Q: The target is a polymerase beta nucleotidyltransferase domain-containing protein from Desulfobacteraceae.

Target sequence: MTEDKKMIENLKKIFHELQHYFIFVYLFGSLARKDHTESSDLDIAVYVEENIKQDYFDIKSELYLQLSRALKINRIDIVVMNQCQNLMLLNNIITHGQLIYEKDQSARIEYEQKISHNAIDFKHQRKRVMGV

Starting minibinder: SEDIFEEFFEKAKEIEEKFDDENSSFLIFFARKIITKFEELSNGEFDIEELLRFTSTVEKFRDFFKEQGNDDLVKLAEELLKELDKKLKKFLN

A: All structures and outcomes discussed here are model predictions, not experimental results.

Q: What does the binder replacement F30→L do in the first round?

A: Predicted affinity falls, so the starting sequence remains the working design. Binder F30 rests against target F57, and with leucine the model finds no reliable binding arrangement. The smaller, nonaromatic side chain may offer too little surface here.

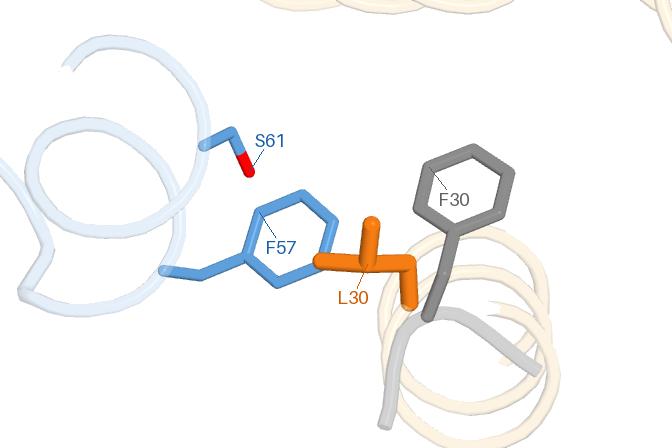
F30→L near target F57 and S61, with the old side chain in gray, the new one in orange and target residues in blue. Throughout, dashed lines are the polar contacts of just the one model drawn; only those that persist from model to model count as bonds in the text.

Q: What about F61→Y?

A: It ranks lower and is dropped. Binder F61 nestles against S61, Y64 and L65 on a target helix, whereas the tyrosine variant cannot be placed with confidence. Tyrosine adds only a hydroxyl, which may be costly to bury in that patch.

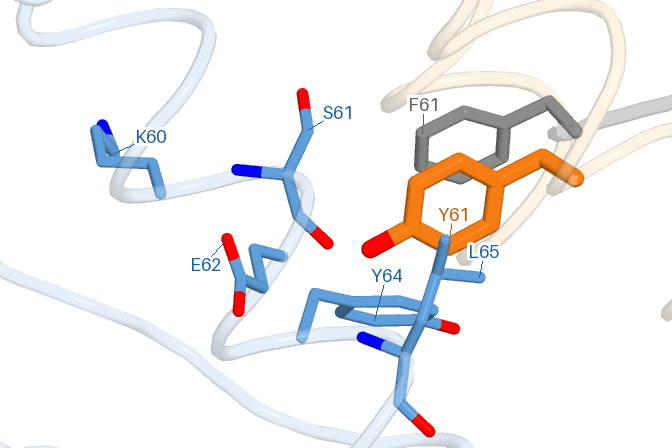
F61→Y laid onto the earlier design's pose, near target S61, Y64 and L65.

Q: And F30→Y?

A: Predicted binding is improved, and Y30 joins the working design. The ring now lies against target Y64 instead of F57. Binder E22 gains a salt bridge to target R75, which binder F26 also contacts. Meanwhile, binder K33 leaves target F57, and binder R53 loses its salt bridge to target D58. The new contacts apparently outweigh those given up.

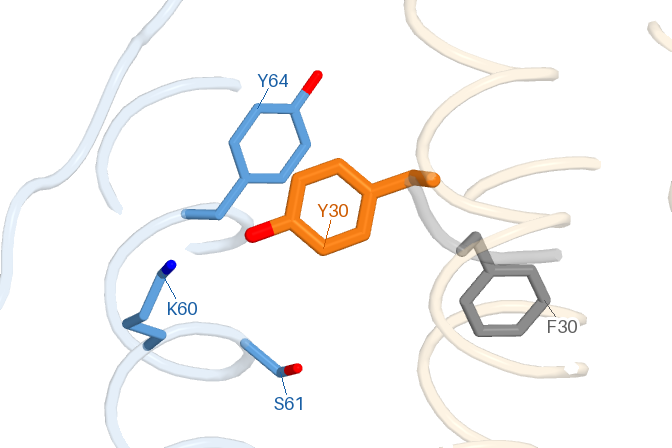
F30→Y with the old binder laid onto the new pose, beside target K60, S61 and Y64.

Q: How does L27→T/E50→R fare?

A: The pair is predicted to diminish binding and is not kept. Binder L27 only grazes target N74, while threonine hydrogen-bonds to it. Binder E50 sits near the similarly charged target D55, while arginine forms a salt bridge there. Both changes look helpful, so the contacts do not explain the decline.

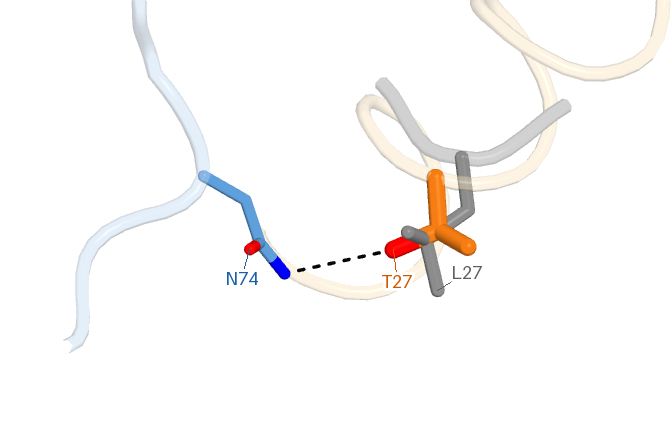
L27→T beside target N74.

Q: What happens with Y30→W/F64→L?

A: Predicted affinity rises sharply, and both replacements enter the working design. Tryptophan's larger ring system spans target K60, S61 and Y64, where tyrosine meets only Y64. Binder F64 covers target Y64, L65, S68 and R69, but leucine keeps only L65.

Elsewhere, binder F26 gains target I76 and binder L27 settles against target N74. Binder T57 loses its hydrogen bond to target D58, and binder E22 approaches the similarly charged target D41. A larger residue on one binder helix may complement a smaller one on its neighbor, but neither can be credited alone.

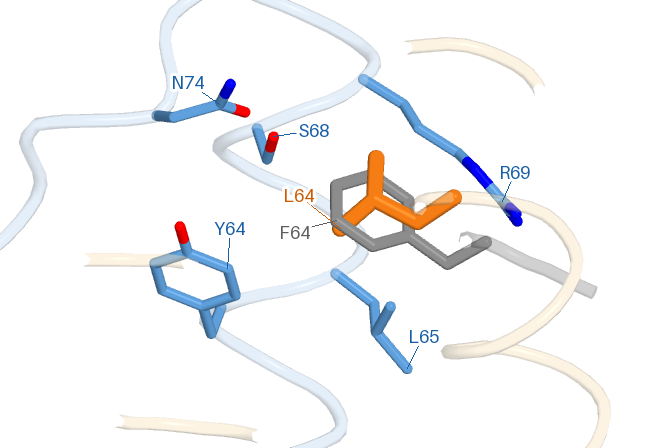
F64→L among target Y64, L65, S68, R69 and N74.

Q: What does N23→D/I34→T do?

A: It ranks far lower, and the working design stands. Binder N23 brushes target N74 and R75; aspartate forms a salt bridge with R75 but also lies near the negative target D41. Binder position 34 skims target F57 with either side chain. The binder shifts, with its F26 leaving target N74 and meeting target K60 and Y64. Charge repulsion may contribute, though the two replacements cannot be separated.

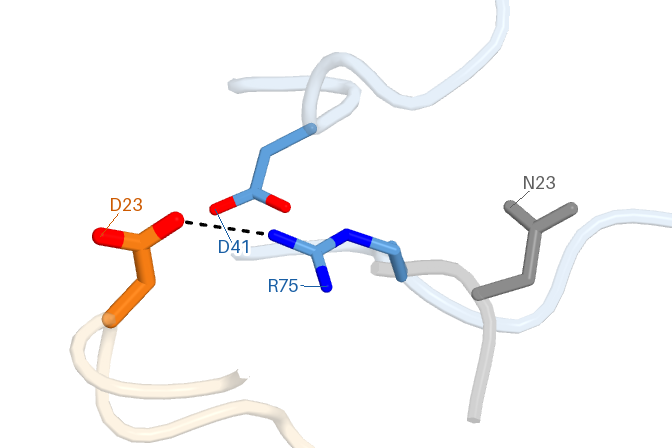
N23→D with the old binder laid onto the new pose, near target D41 and R75.

Q: How about K60→G in the binder?

A: It is predicted to be tolerated, with no clear gain, so lysine stays. Glycine gives up the contact with target L65 but preserves the backbone hydrogen bond to target R69. This suggests that lysine's side-chain packing is dispensable.

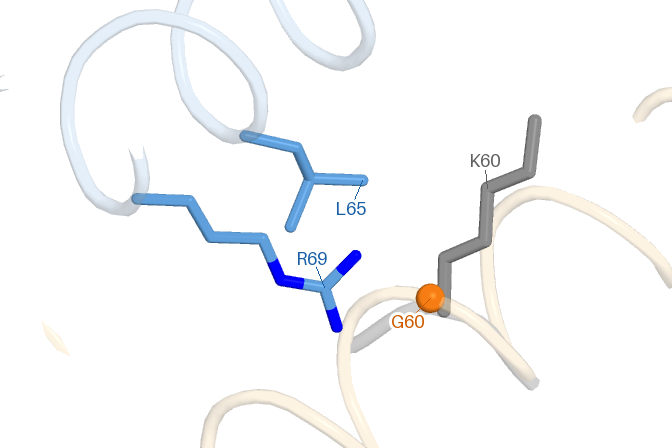
K60→G beside target L65 and R69.

Q: What comes of F54→Q/L64→T?

A: Predicted binding is greatly reduced, and neither is kept. Binder F54 lies against target F57, while glutamine finds no lasting partner. Binder L64 sits against target L65, while threonine only skims that area. The binder repositions, and its F26 loses target N74, R75 and I76. Making two hydrophobic contacts more polar at once is a plausible cause.

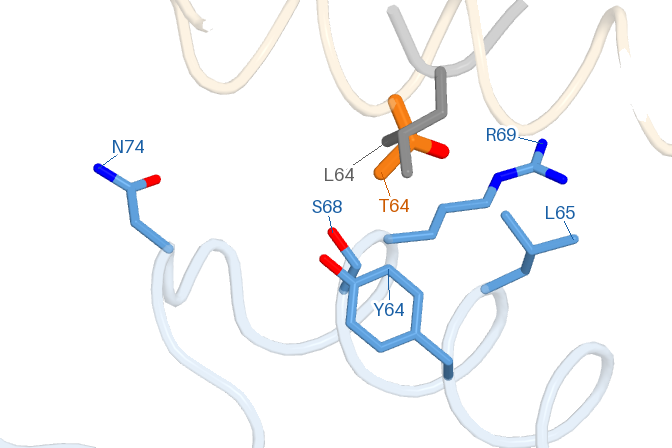
L64→T near target Y64, L65 and S68.

Q: And L64→S alone?

A: This is predicted to be very damaging, so leucine remains. Serine hardly reaches target L65. As a single replacement, it gives more direct evidence that binder position 64 favors a sizable hydrophobic side chain.

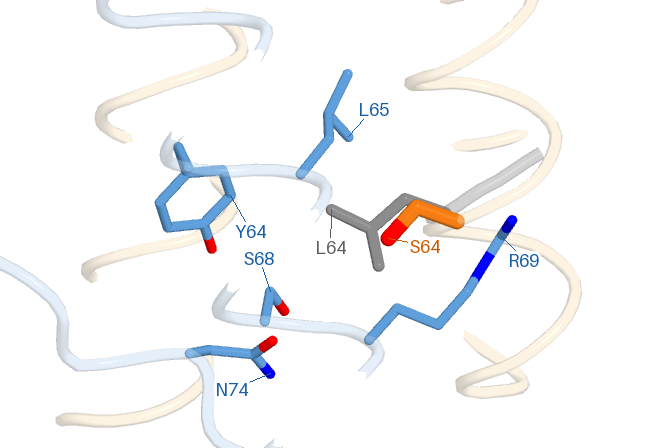
L64→S near target L65 and its neighbors Y64 and S68.

Q: What does the round with K37→L show?

A: Predicted affinity falls steeply, and the replacement is discarded. Binder K37 forms a salt bridge with target D55 and leans on target F57. Leucine is hydrophobic but cannot pair with the acid, which may be why the variant has no dependable pose.

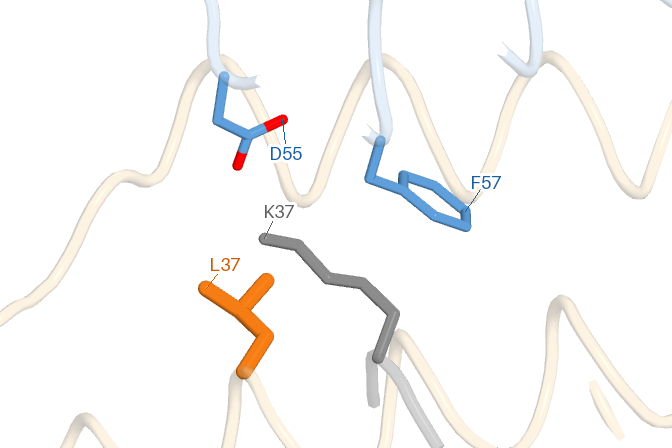
K37→L laid onto the earlier design's pose, near target D55 and F57.

Q: What about L27→V/F61→L?

A: The pair ranks far lower and is set aside. In the working design, L27 meets target N74 and F61 meets target S61, Y64 and L65. With both side chains smaller, the binder's placement becomes uncertain. This round cannot assign the loss to either one.

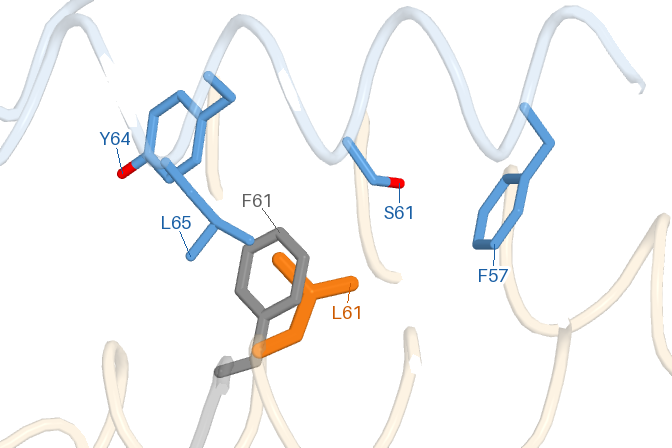
F61→L near target F57, S61, Y64 and L65.

Q: How does the binder respond to K60→L?

A: Predicted binding is much reduced, so lysine is retained. No convincing pose emerges to compare with lysine's contacts to target L65 and R69. Since glycine is tolerated, losing the charge is an unlikely explanation. Leucine's branched, hydrophobic bulk may itself be the problem.

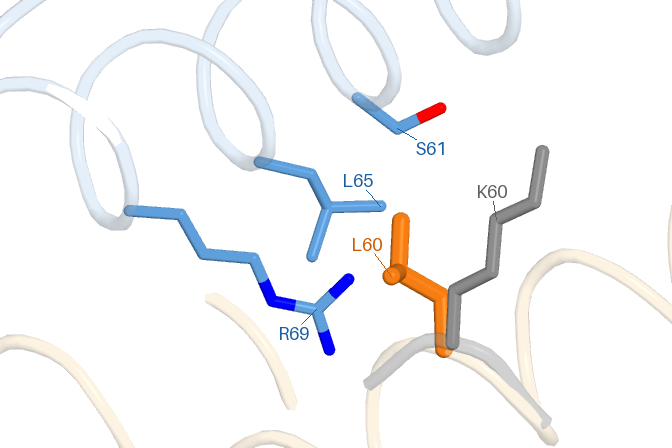
K60→L laid onto the earlier design's pose, near target S61, L65 and R69.

Q: And F61→L by itself?

A: It is predicted to diminish binding strongly and is not adopted. Even with binder L27 intact, the model cannot settle on a pose. Leucine preserves hydrophobicity, so the patch formed by target S61, Y64 and L65 seems to need phenylalanine's size or flat shape as well.

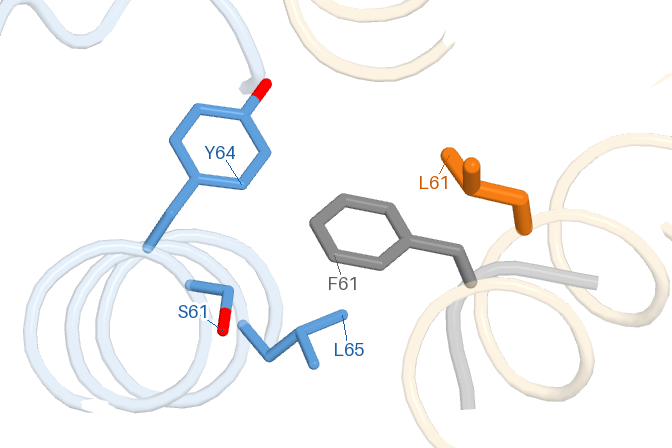
F61→L laid onto the earlier design's pose, beside target S61, Y64 and L65.

Q: What is the effect of E10→R/E22→L?

A: Predicted binding is essentially unchanged, and the working design stays as it is. Binder position 10 has no stable target contact either way. L22 still lies against target R75, but lacks both glutamate's salt bridge to it and the repulsion from target D41. Those effects may roughly cancel.

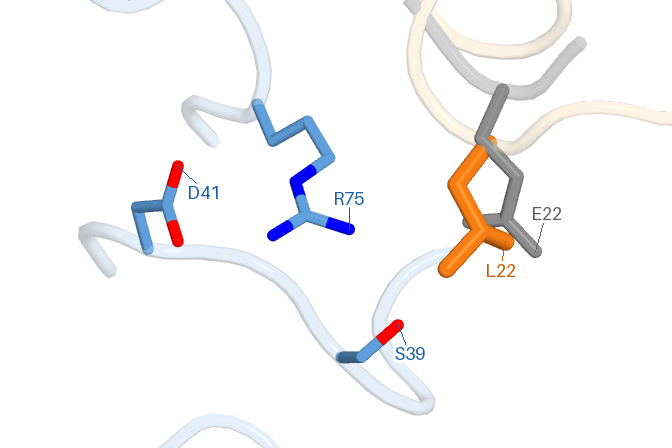
E22→L near target S39, D41 and R75.

Q: How does L27→M/L64→A compare?

A: It ranks much lower, and neither replacement carries forward. The two binder leucines contact target N74 and L65, respectively, while the variant lacks a trustworthy pose. Alanine may be too short, consistent with serine at that position, but methionine could also contribute.

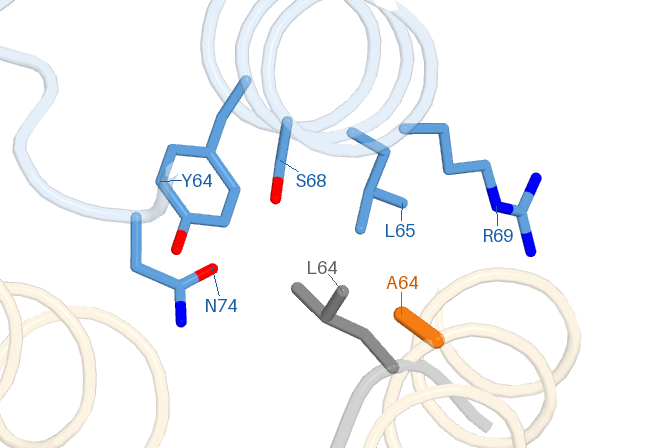
L64→A near target Y64, L65, S68, R69 and N74.

Q: What happens with K37→A?

A: Predicted affinity falls a long way, so K37 stays. Alanine holds neither target D55 nor F57, and the binder moves: its E22 stops lying against target R75 and forms a salt bridge with target K60. Together with the leucine result, this suggests that the long, positive lysine helps fix the binder's position.

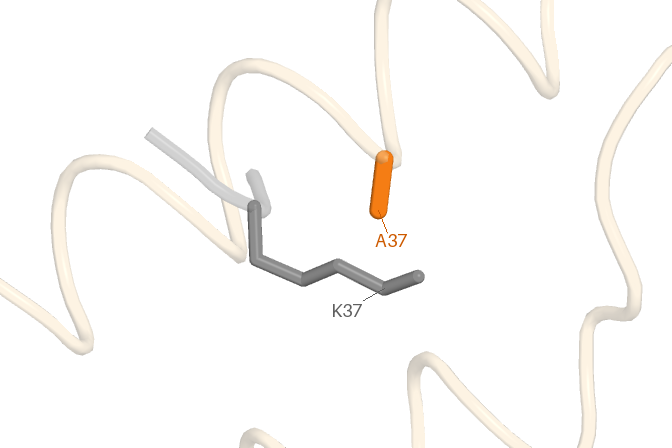
K37→A with the old binder laid onto the new pose and no target residue close enough to draw.

Q: What does F61→Y do in the present working design?

A: It is predicted to be highly damaging and is rejected again. Phenylalanine's fit against target S61, Y64 and L65 gives way to an uncertain placement. The extra hydroxyl appears unwelcome in both sequence backgrounds.

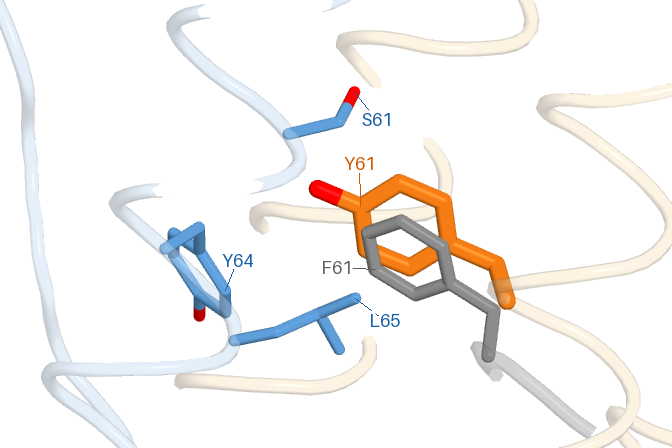
F61→Y beside target S61, Y64 and L65.

Q: And N23→S/F61→H?

A: Predicted binding is sharply reduced, so the pair is dropped. Binder N23 has only glancing contact with target N74 and R75, whereas F61 sits against the target helix. The variant yields no reliable arrangement. A smaller, more polar ring doing poorly would fit the other replacements of F61, though serine's share is unknown.

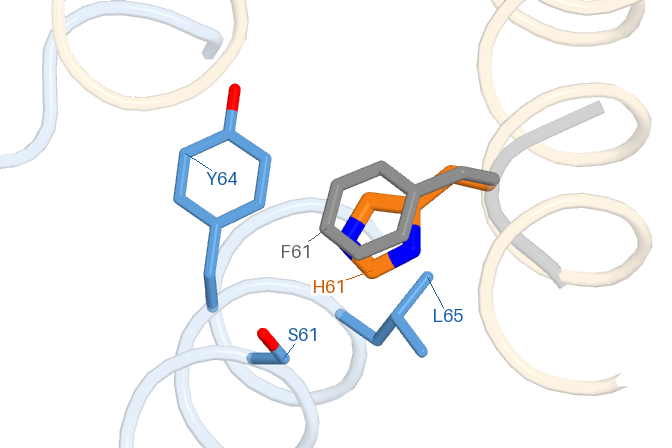
F61→H beside target S61, Y64 and L65.

Q: What about D21→T?

A: It ranks far lower, and aspartate stays. Neither residue at this binder loop position makes steady contact with the target. Binder E22 is no longer close to the similarly charged target D41, which should if anything help, so the contacts leave this result unexplained.

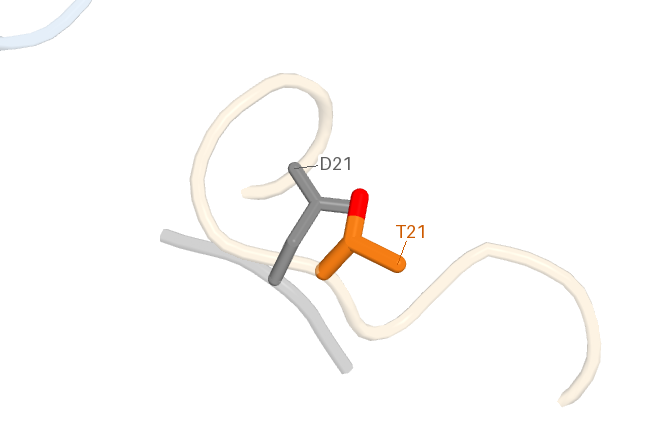
D21→T, with no target residue near enough to draw.

Q: Which design is best overall?

A: The one carrying F30→W/F64→L relative to the start. It ranks far higher than the starting binder, and its interface is predicted with confidence.

Final sequence: SEDIFEEFFEKAKEIEEKFDDENSSFLIFWARKIITKFEELSNGEFDIEELLRFTSTVEKFRDLFKEQGNDDLVKLAEELLKELDKKLKKFLN

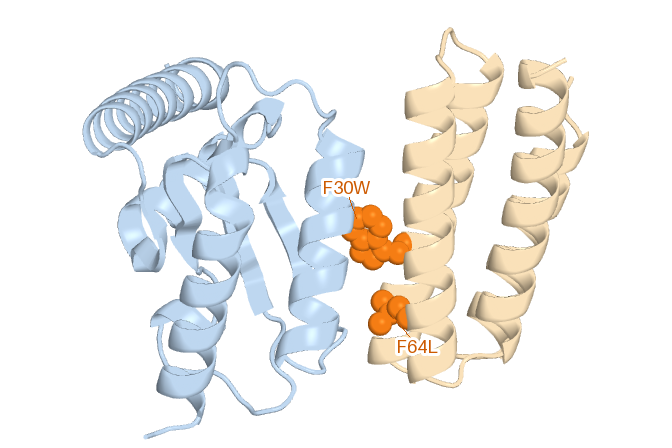
The whole final complex, with the target in pale blue, the binder in pale orange and the changed side chains, W30 and L64, as orange spheres.

Q: What does this target want from a binder?

A: The predictions favor a hydrophobic face against the target helix running from F57 to R69. At binder position 61 they prefer phenylalanine, covering target S61, Y64 and L65, over both tyrosine and leucine. They favor a large aromatic at binder position 30 and a substantial hydrophobic residue at 64, with tryptophan and leucine the best pairing tried. At binder position 37 they favor lysine, which reaches both target D55 and F57.

Around that core, binder F54 and T57 meet target F57, while binder F26 covers target D41 and N74 through I76. Binder E22, R53 and E67 form salt bridges with target R75, D58 and R69, respectively, although the individual value of these surrounding contacts is not isolated.

The predictions argue against small or polar residues at binder position 64, removing the charge at 37, leucine at 30 or 60, and threonine in place of loop residue D21. They also caution against assuming that an added salt bridge helps, since the variants introducing one at binder position 23 or 50 both rank lower.